The target is Prp, a ribosomal processing cysteine protease from Pectinatus; the sequence used may be just one domain of it. The binding site is a surface made mostly of β-strands, with neighbouring loops, and the binder is a 117-residue nanobody.

Target sequence: MIKITVIRNSAEKVMGLLIKGHSGTGAYGSDIVCAAVSALAQSVILSLTEHVKSKTDFDIRPGYLYLTLQDQPTEITEAVFSVALLGFREIKRNNPKNVTISNSRG

Starting nanobody: DVQLVESGGGVVQPGGSLRLSCVASGYTISNSAVGWYRQAPGKEREKVAHIGFDGEITYADSAKGRFTISRDESKNTVYLQMNSLRPEDTAAYYCRALTIELERLYWGQGTLVTVSS

Computed backbone of the complex, before any changes:
């Protein structure tokens, strides 16, 4: 089970992502889902840090990945996150027993 | 309820030192990524220092060499030691925690630091 938590501020803009439960110990098909989720999340991190130059705190460890914006969201950071969020929804649609997506406040 | 409470702010002369504390209640700080942020009047809030879940530390360029972030799990507290303070460091200082357990981002209420002669 991969749990994706989208952290939003009071204006419903994305402040960050927390992804739990991805590991290399699952079945082959489960590993593919973990790889897809991880690739989307890491692409957001790279886009924010290397292209947008948005100040971002992040870490990638066995069992979790997080990233949080240091500053308030912008239209540009929202666009970057939207790519990953749409991708997560598609992965969940095709793997409903393996992926959950929820929102939290931040 | 989860609460972050900052303390240790005050008025100090340039070149002085202060140690800020961020005490967590309602959860264990060891399961948090914690940052110190500051906001001067009329300016945007900015990161000063950050300590991740595994203890990895980063600093803003303005803080490197002068400020030290640390975590004391026995006291459920994160500190910011601020040395060689300058008038430009005058701001409200806030701690922010991302908790894995609660899956939320929390802010403290802030503590004021004033550096003036």
């Amino acid at each position: 089970m991969i749990k994706i938590t989208v952290i939003r501020n009071s204006a419903e803009k994305v402040m960050g992502l927390l992804i739990k439960g991805h590991s290399g110990t699952g079945a082959y098909g489960s590993d593919i889902v973990c790889a897809a989720v991880s690739a989307l999340a890491q692409s957001v991190i790279l886009s924010l840090t290397e292209h947008v130059k948005s100040k971002t705190d992040f870490d990638i460890r066995p069992g979790y990945l997080y990233l949080t914006l240091q500053d308030q969201p912008t239209e540009i950071t929202e666009a970057v996150f939207s790519v990953a969020l749409l991708g997560f929804r598609e992965i969940k649609r095709n793997n409903p027993k393996n992926v959950t997506i929820s929102n939290s406040r931040g | 309820d989860v609460q972050l409470v900052e303390s240790g702010g005050g008025v100090v002369q340039p070149g002085g030192s202060l140690r800020l504390s961020c005490v967590a209640s309602g959860y264990t700080i060891s399961n948090s990524a914690v940052g110190w942020y500051r906001q001067a009047p009329g300016k945007e809030r900015e990161k000063v220092a950050h300590i991740g879940f595994d203890g990895e530390i980063t600093y803003a360029d303005s803080a490197k060499g002068r400020f030290t972030i640390s975590r004391d799990e026995s006291k459920n507290t994160v500190y910011l030691q601020m040395n060689s303070l300058r008038p430009e460091d005058t701001a409200a200082y806030y701690c922010r925690a991302l908790t894995i357990e609660l899956e939320r981002l929390y802010w403290g209420q802030g503590t004021l630091v004033t550096v003036s002669s």

Residues are numbered sequentially along each chain, without an antibody numbering scheme. Every structure is a model, and every effect on binding comes from a computed interface score rather than an experiment. Each mutant is compared with the parent sequence, meaning the best design so far.

What happens when R96Q replaces an arginine in the binder's CDR3?

Prediction: The mutant underperforms badly in silico. R96 forms a salt bridge with target D57 and hydrogen bonds to target T68 and the L69 backbone. With glutamine, which is shorter and uncharged, the model finds no reliable binding arrangement. The arginine probably anchors this region, and it stays.

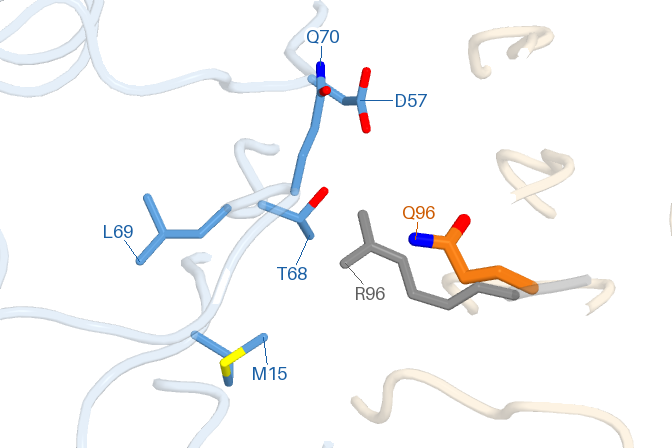
R96Q overlaid on the parent's pose near target D57, T68 and L69, with the old side chain gray, the new one orange and target residues blue. In every panel, a dashed line is a polar contact in that particular model; only those that persist from model to model count as bonds in the text.

How does the binder fare with H50K + E103W, in CDR2 and CDR3?

Prediction: Predicted affinity decreases sharply. In the parent, H50 rests against target D57, while E103 pairs with target K3 and K20 and hydrogen bonds to T5. The mutant cannot be placed with confidence. Tryptophan cannot balance those lysines, but either change could be responsible, and neither is kept.

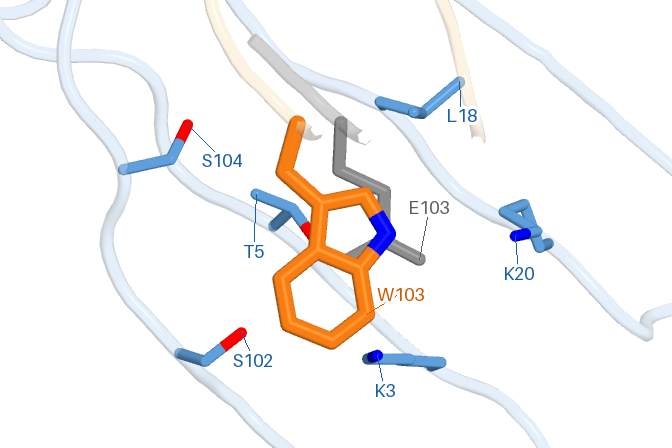
E103W overlaid on the parent's pose, with target K3, T5, L18 and K20.

What does D54S do in CDR2?

Prediction: This mutant is a better predicted binder. D54 holds a negative charge close to target D59. Serine removes that likely repulsion and hydrogen bonds to target R61, while binder H50 gains contact with target Y66 and binder E103 settles against T5. D54S enters the parent sequence.

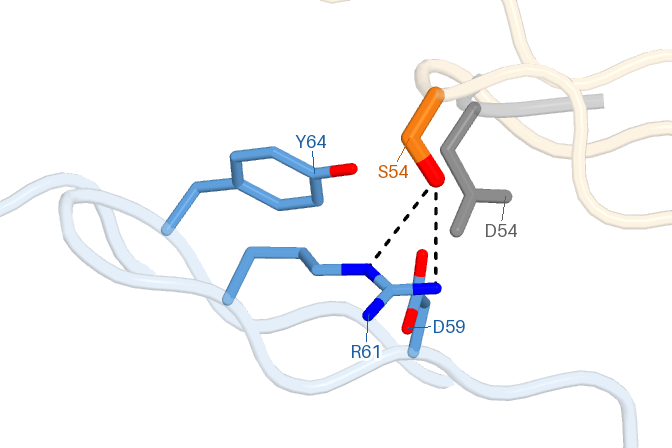
D54S beside target D59, R61 and Y64.

What follows if the same position loses its side chain through S54G?

Prediction: The score is essentially unchanged. Glycine gives up the hydrogen bond to target R61 and only grazes Y64. This suggests that the benefit of D54S comes mainly from removing the acid, with the new hydrogen bond adding little. The parent keeps serine.

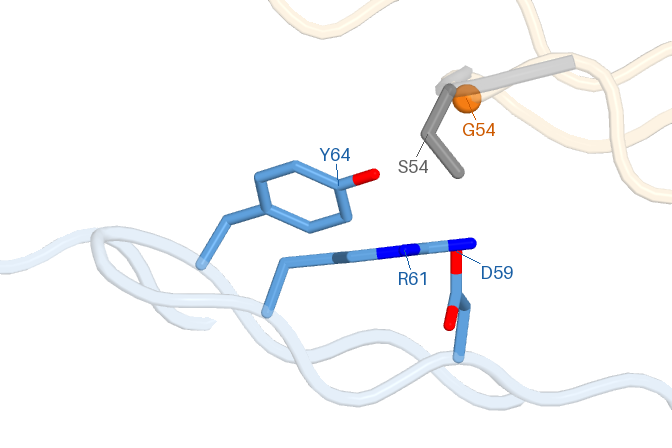
S54G with target D59, R61 and Y64.

What is the effect of F53G in CDR2 together with R104Y in CDR3?

Prediction: The mutant is inferior by the score. F53 lies against target Y64 and Y66, whereas glycine makes only glancing contacts, and binder S54 and E56 lose their links to target R61. Tyrosine at binder position 104 makes fuller contact with target R105 than arginine does. Lost packing in CDR2 is a plausible cause, though the changes are not separated. Both are discarded.

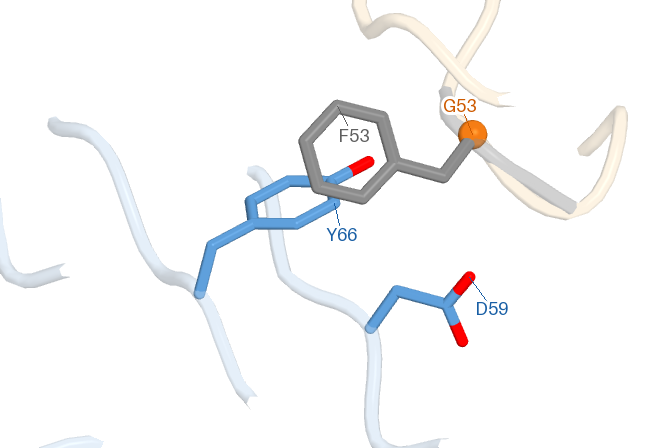
F53G near target D59 and Y66, with the old binder overlaid on the new pose.

How do the adjacent CDR2 changes G52F + F53L compare with the parent?

Prediction: Predicted affinity increases greatly. Where G52 only brushes target Y66, phenylalanine lies against target D59, and L53 retains the contact with Y64. In the framework, binder Y37 closes against target D57, and E44 and R45 reach target D71. Binder H50 loses its contacts, and R96 loses its bond to the target L69 backbone. Moving the ring along the loop may seat the whole nanobody better, but credit belongs to the pair. Both changes are carried forward.

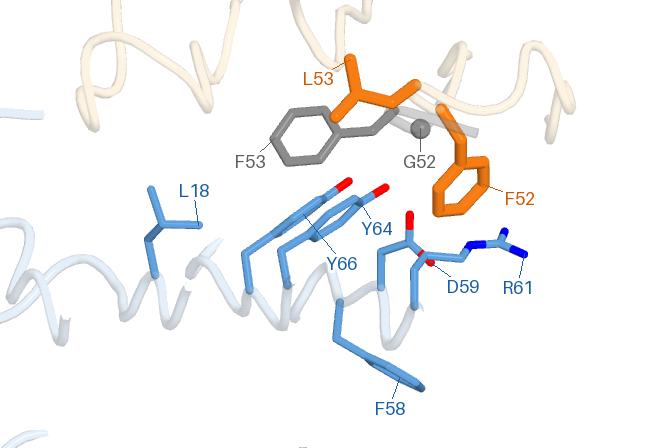
G52F + F53L among target F58, D59, R61, Y64 and Y66.

What comes of E103M in CDR3?

Prediction: It is a far poorer predicted binder, with no dependable pose. Methionine is long and flexible enough that it might imitate glutamate's packing against target L18, but it cannot form salt bridges with K3 and K20. The charge appears to matter, and E103 stays.

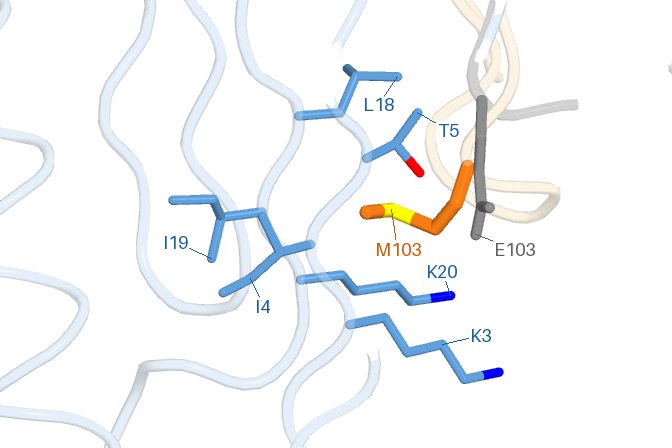
E103M with target K3, T5, L18 and K20.

Does shortening another CDR3 acid, through E101D, make a difference?

Prediction: The mutant outperforms the parent in silico. Glutamate and aspartate both sit at the edge of the interface, scarcely meeting target K20, so the contacts do not explain the gain. E101D joins the parent sequence.

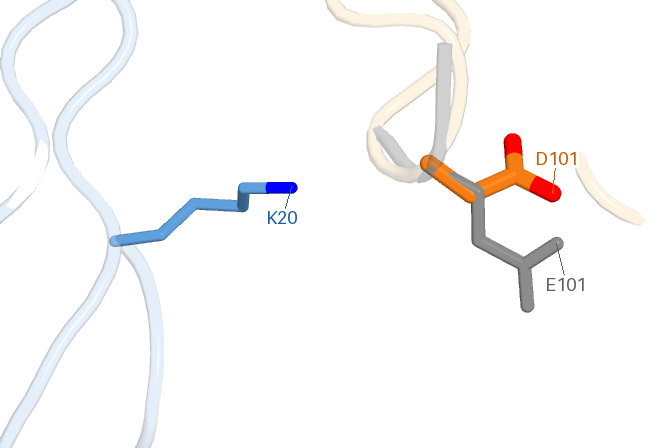
E101D near target K20.

What does a ring do in CDR3 when introduced by R104F?

Prediction: Predicted affinity decreases steeply. The binder's R104 lies against target R105, and phenylalanine touches both that residue and target S104. However, binder L105 loses its backbone hydrogen bond to target R105, and framework E44 and E46 lose contact with target D71 and K55. The ring may shift the loop at the expense of its backbone pairing. Arginine is retained.

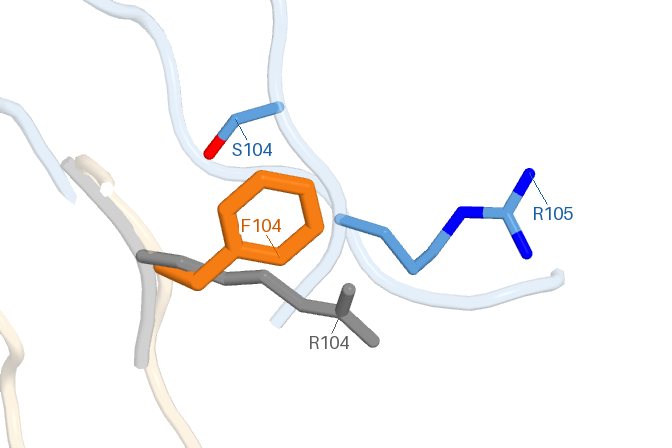
Binder R104F beside target S104 and R105.

How does F52H, a more polar ring in CDR2, perform?

Prediction: It underperforms in silico. Histidine keeps the contact with target D59 and adds a hydrogen bond to Y66, and binder S54 bonds to target R61. Yet binder I100 loses its packing against target K20 and Y64. The polar gains seem not to repay that loss, so F52 remains.

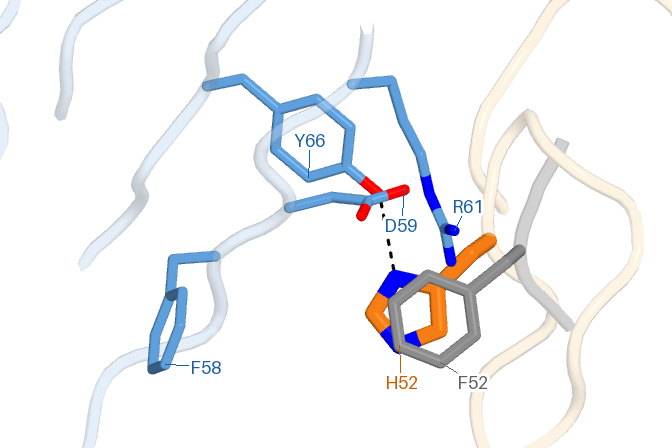
F52H with target F58, D59, R61 and Y66.

What is the result of A33F in CDR1?

Prediction: By the score, the mutant is greatly inferior. Alanine already touches target Y66, and phenylalanine finds no additional partner. Meanwhile binder I100 parts from target Y64, and binder E46 from target K55. The larger side chain probably wedges the surfaces apart, and the parent keeps alanine.

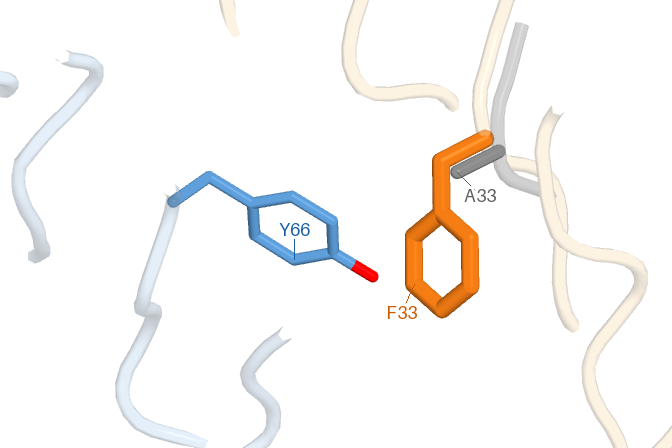
A33F beside target Y66.

How does the binder respond to R96H in CDR3?

Prediction: Predicted affinity decreases heavily, and the model no longer settles on a pose. Histidine is shorter than arginine and mostly neutral, so it is unlikely to reproduce the salt bridge to target D57 and the hydrogen bond to T68. Together with R96Q, this suggests that polarity alone is not enough. R96 stays.

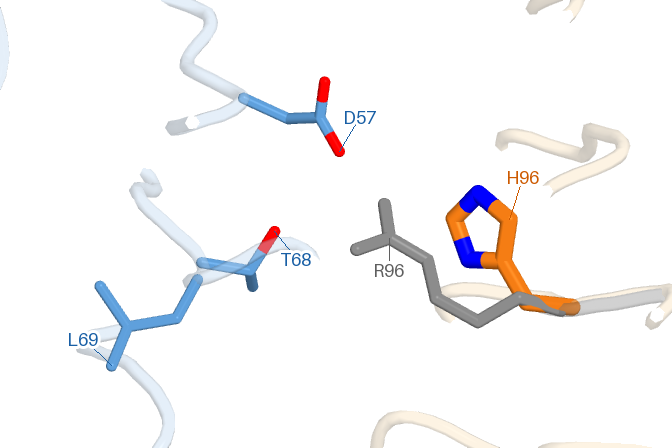
R96H overlaid on the parent's pose, with target D57, T68 and L69.

What about L105Y, near the end of CDR3?

Prediction: This is a much poorer predicted binder. The binder's L105 makes a backbone-to-backbone hydrogen bond with target R105 and nestles against target G106. With tyrosine, the placement of the binder becomes uncertain. A long, rigid side chain may not fit where the backbones approach so closely, and leucine is kept.

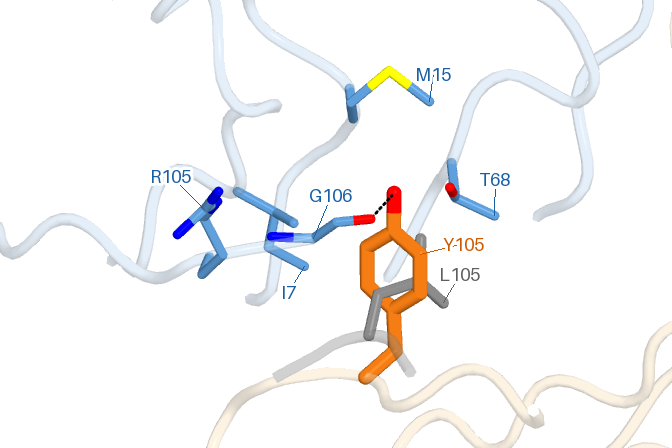
Binder L105Y with target I7, M15, R105 and G106.

What happens with L53V + I100E, spanning CDR2 and CDR3?

Prediction: The mutant falls far below the parent by the score. Valine loses leucine's steady contact with target Y64. Glutamate keeps the backbone hydrogen bond to target K20 and both touches and hydrogen bonds to Y64, but lacks isoleucine's packing against K20 and Y66. Framework contacts with target D57, Q70 and D71 are also lost. Thinner nonpolar cover over the tyrosines may be the cause, but neither change can be singled out, and both are dropped.

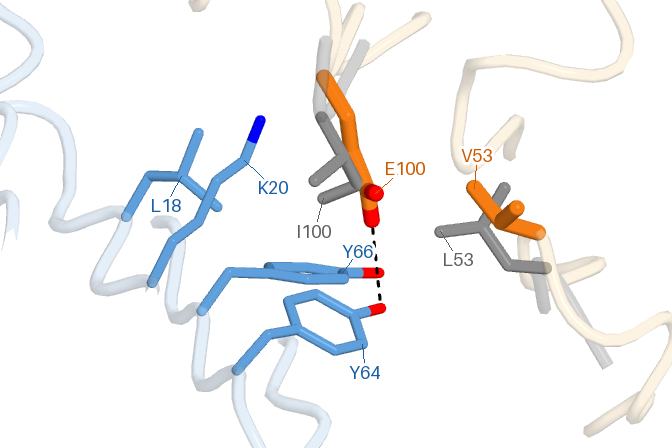
L53V + I100E with target L18, K20, Y64 and Y66.

What does E103Q, exchanging the CDR3 acid for its amide, produce?

Prediction: It underperforms by a wide margin in silico. Glutamine touches target L18 and hydrogen bonds to T5, but the salt bridges to K3 and K20 disappear, along with some framework contacts. Because the two side chains have nearly the same shape, this points strongly to a need for negative charge. Glutamate remains.

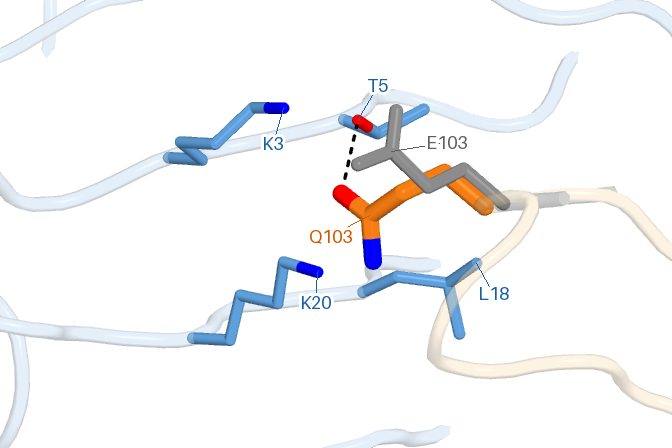
E103Q with target K3, T5, L18 and K20.

How does L53Y in CDR2 compare?

Prediction: Predicted affinity decreases. Tyrosine still meets target Y64, its backbone hydrogen bonds to Y66, and binder F52 and S54 gain contacts nearby. However, framework Y37, E44 and E46 lose packing against target D57, D71 and K55. A second ring beside F52 may tilt the binder away from those residues. L53 stays.

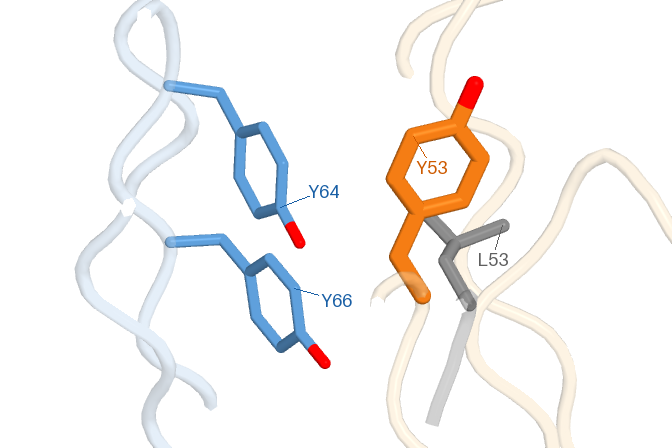
L53Y beside target Y64 and Y66.

What is the outcome of I100L + E103F, both in CDR3?

Prediction: The mutant is far inferior by the score and has no trustworthy pose. I100 normally lies against target K20, Y64 and Y66, and leucine preserves its nonpolar character. Phenylalanine removes the acid that pairs with target K3 and K20, making it the likelier cause, although this mutant alone cannot show that. The parent is unchanged.

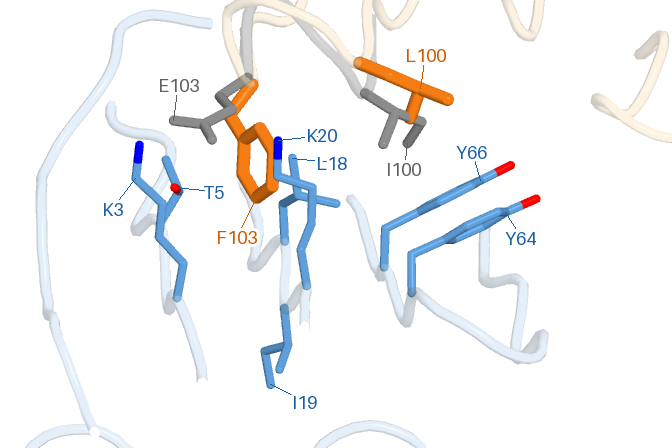
I100L + E103F overlaid on the parent's pose, with target K3, L18, K20, Y64 and Y66.

What does I100L do by itself?

Prediction: It performs about as well as the parent in silico. Leucine keeps the backbone hydrogen bond to target K20 and the contact with Y64, trading its other packing for target L18. Binder K47 loses its salt bridge to target D57 with little net effect. This implicates E103F in the preceding mutant. The parent keeps isoleucine.

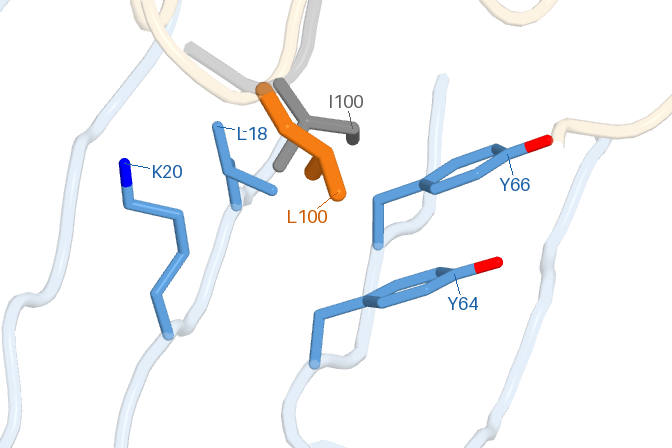
I100L with target L18, K20, Y64 and Y66.

How does the short, branched side chain of E103V fare in CDR3?

Prediction: Predicted affinity decreases drastically, and no convincing complex emerges. Valine has neither the reach nor the charge to pair with target K3 and K20, consistent with the other replacements here. Glutamate is retained.

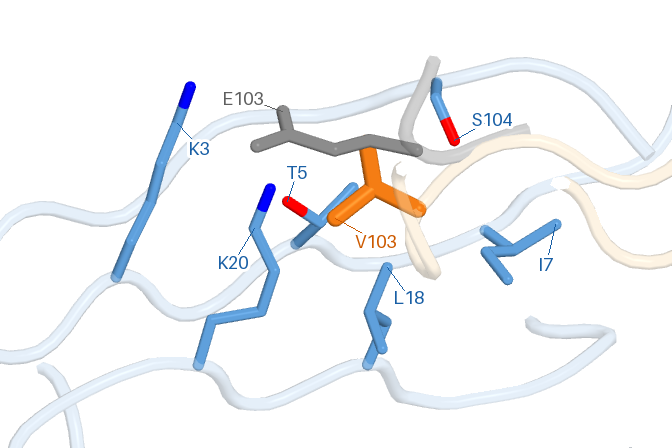
E103V overlaid on the parent's pose, with target K3, T5, L18 and K20.

The best design overall carries G52F + F53L + D54S + E101D. It is a far better predicted binder than the starting nanobody, and its interface is modelled with confidence.

Final nanobody: DVQLVESGGGVVQPGGSLRLSCVASGYTISNSAVGWYRQAPGKEREKVAHIFLSGEITYADSAKGRFTISRDESKNTVYLQMNSLRPEDTAAYYCRALTIDLERLYWGQGTLVTVSS

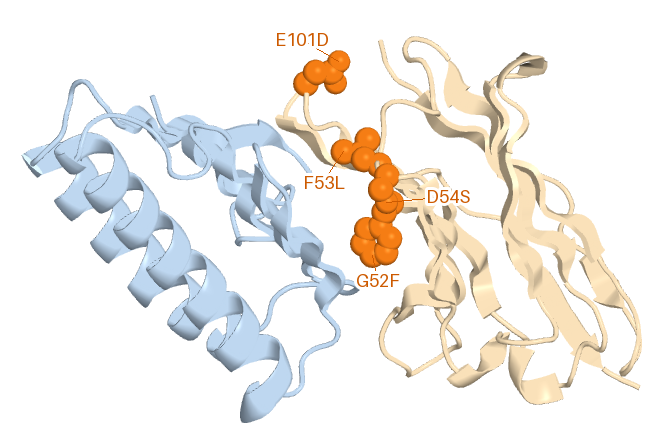
The final complex, with the target pale blue, the binder pale orange and side chains that differ from the start as orange spheres.

For this target, the predictions favor two charged anchors in CDR3: glutamate at binder position 103 for target K3 and K20, and arginine at 96 for target D57 and T68. Over target Y64 and Y66, they favor nonpolar side chains of modest size: alanine at binder position 33, leucine at 53, and isoleucine or leucine at 100. Binder position 52 does better with phenylalanine than histidine against target D59, position 54 suits serine or glycine, and position 101 prefers aspartate for reasons the contacts leave open.

The predictions also favor keeping binder R104 and L105 along the target's C-terminal residues, and preserving the framework's contacts with target K55, D57, Q70 and D71. They weigh against neutralizing either anchor, placing an acid at binder position 54 near target D59, and adding rings at binder positions 33, 104 or 105, or at 53 beside F52.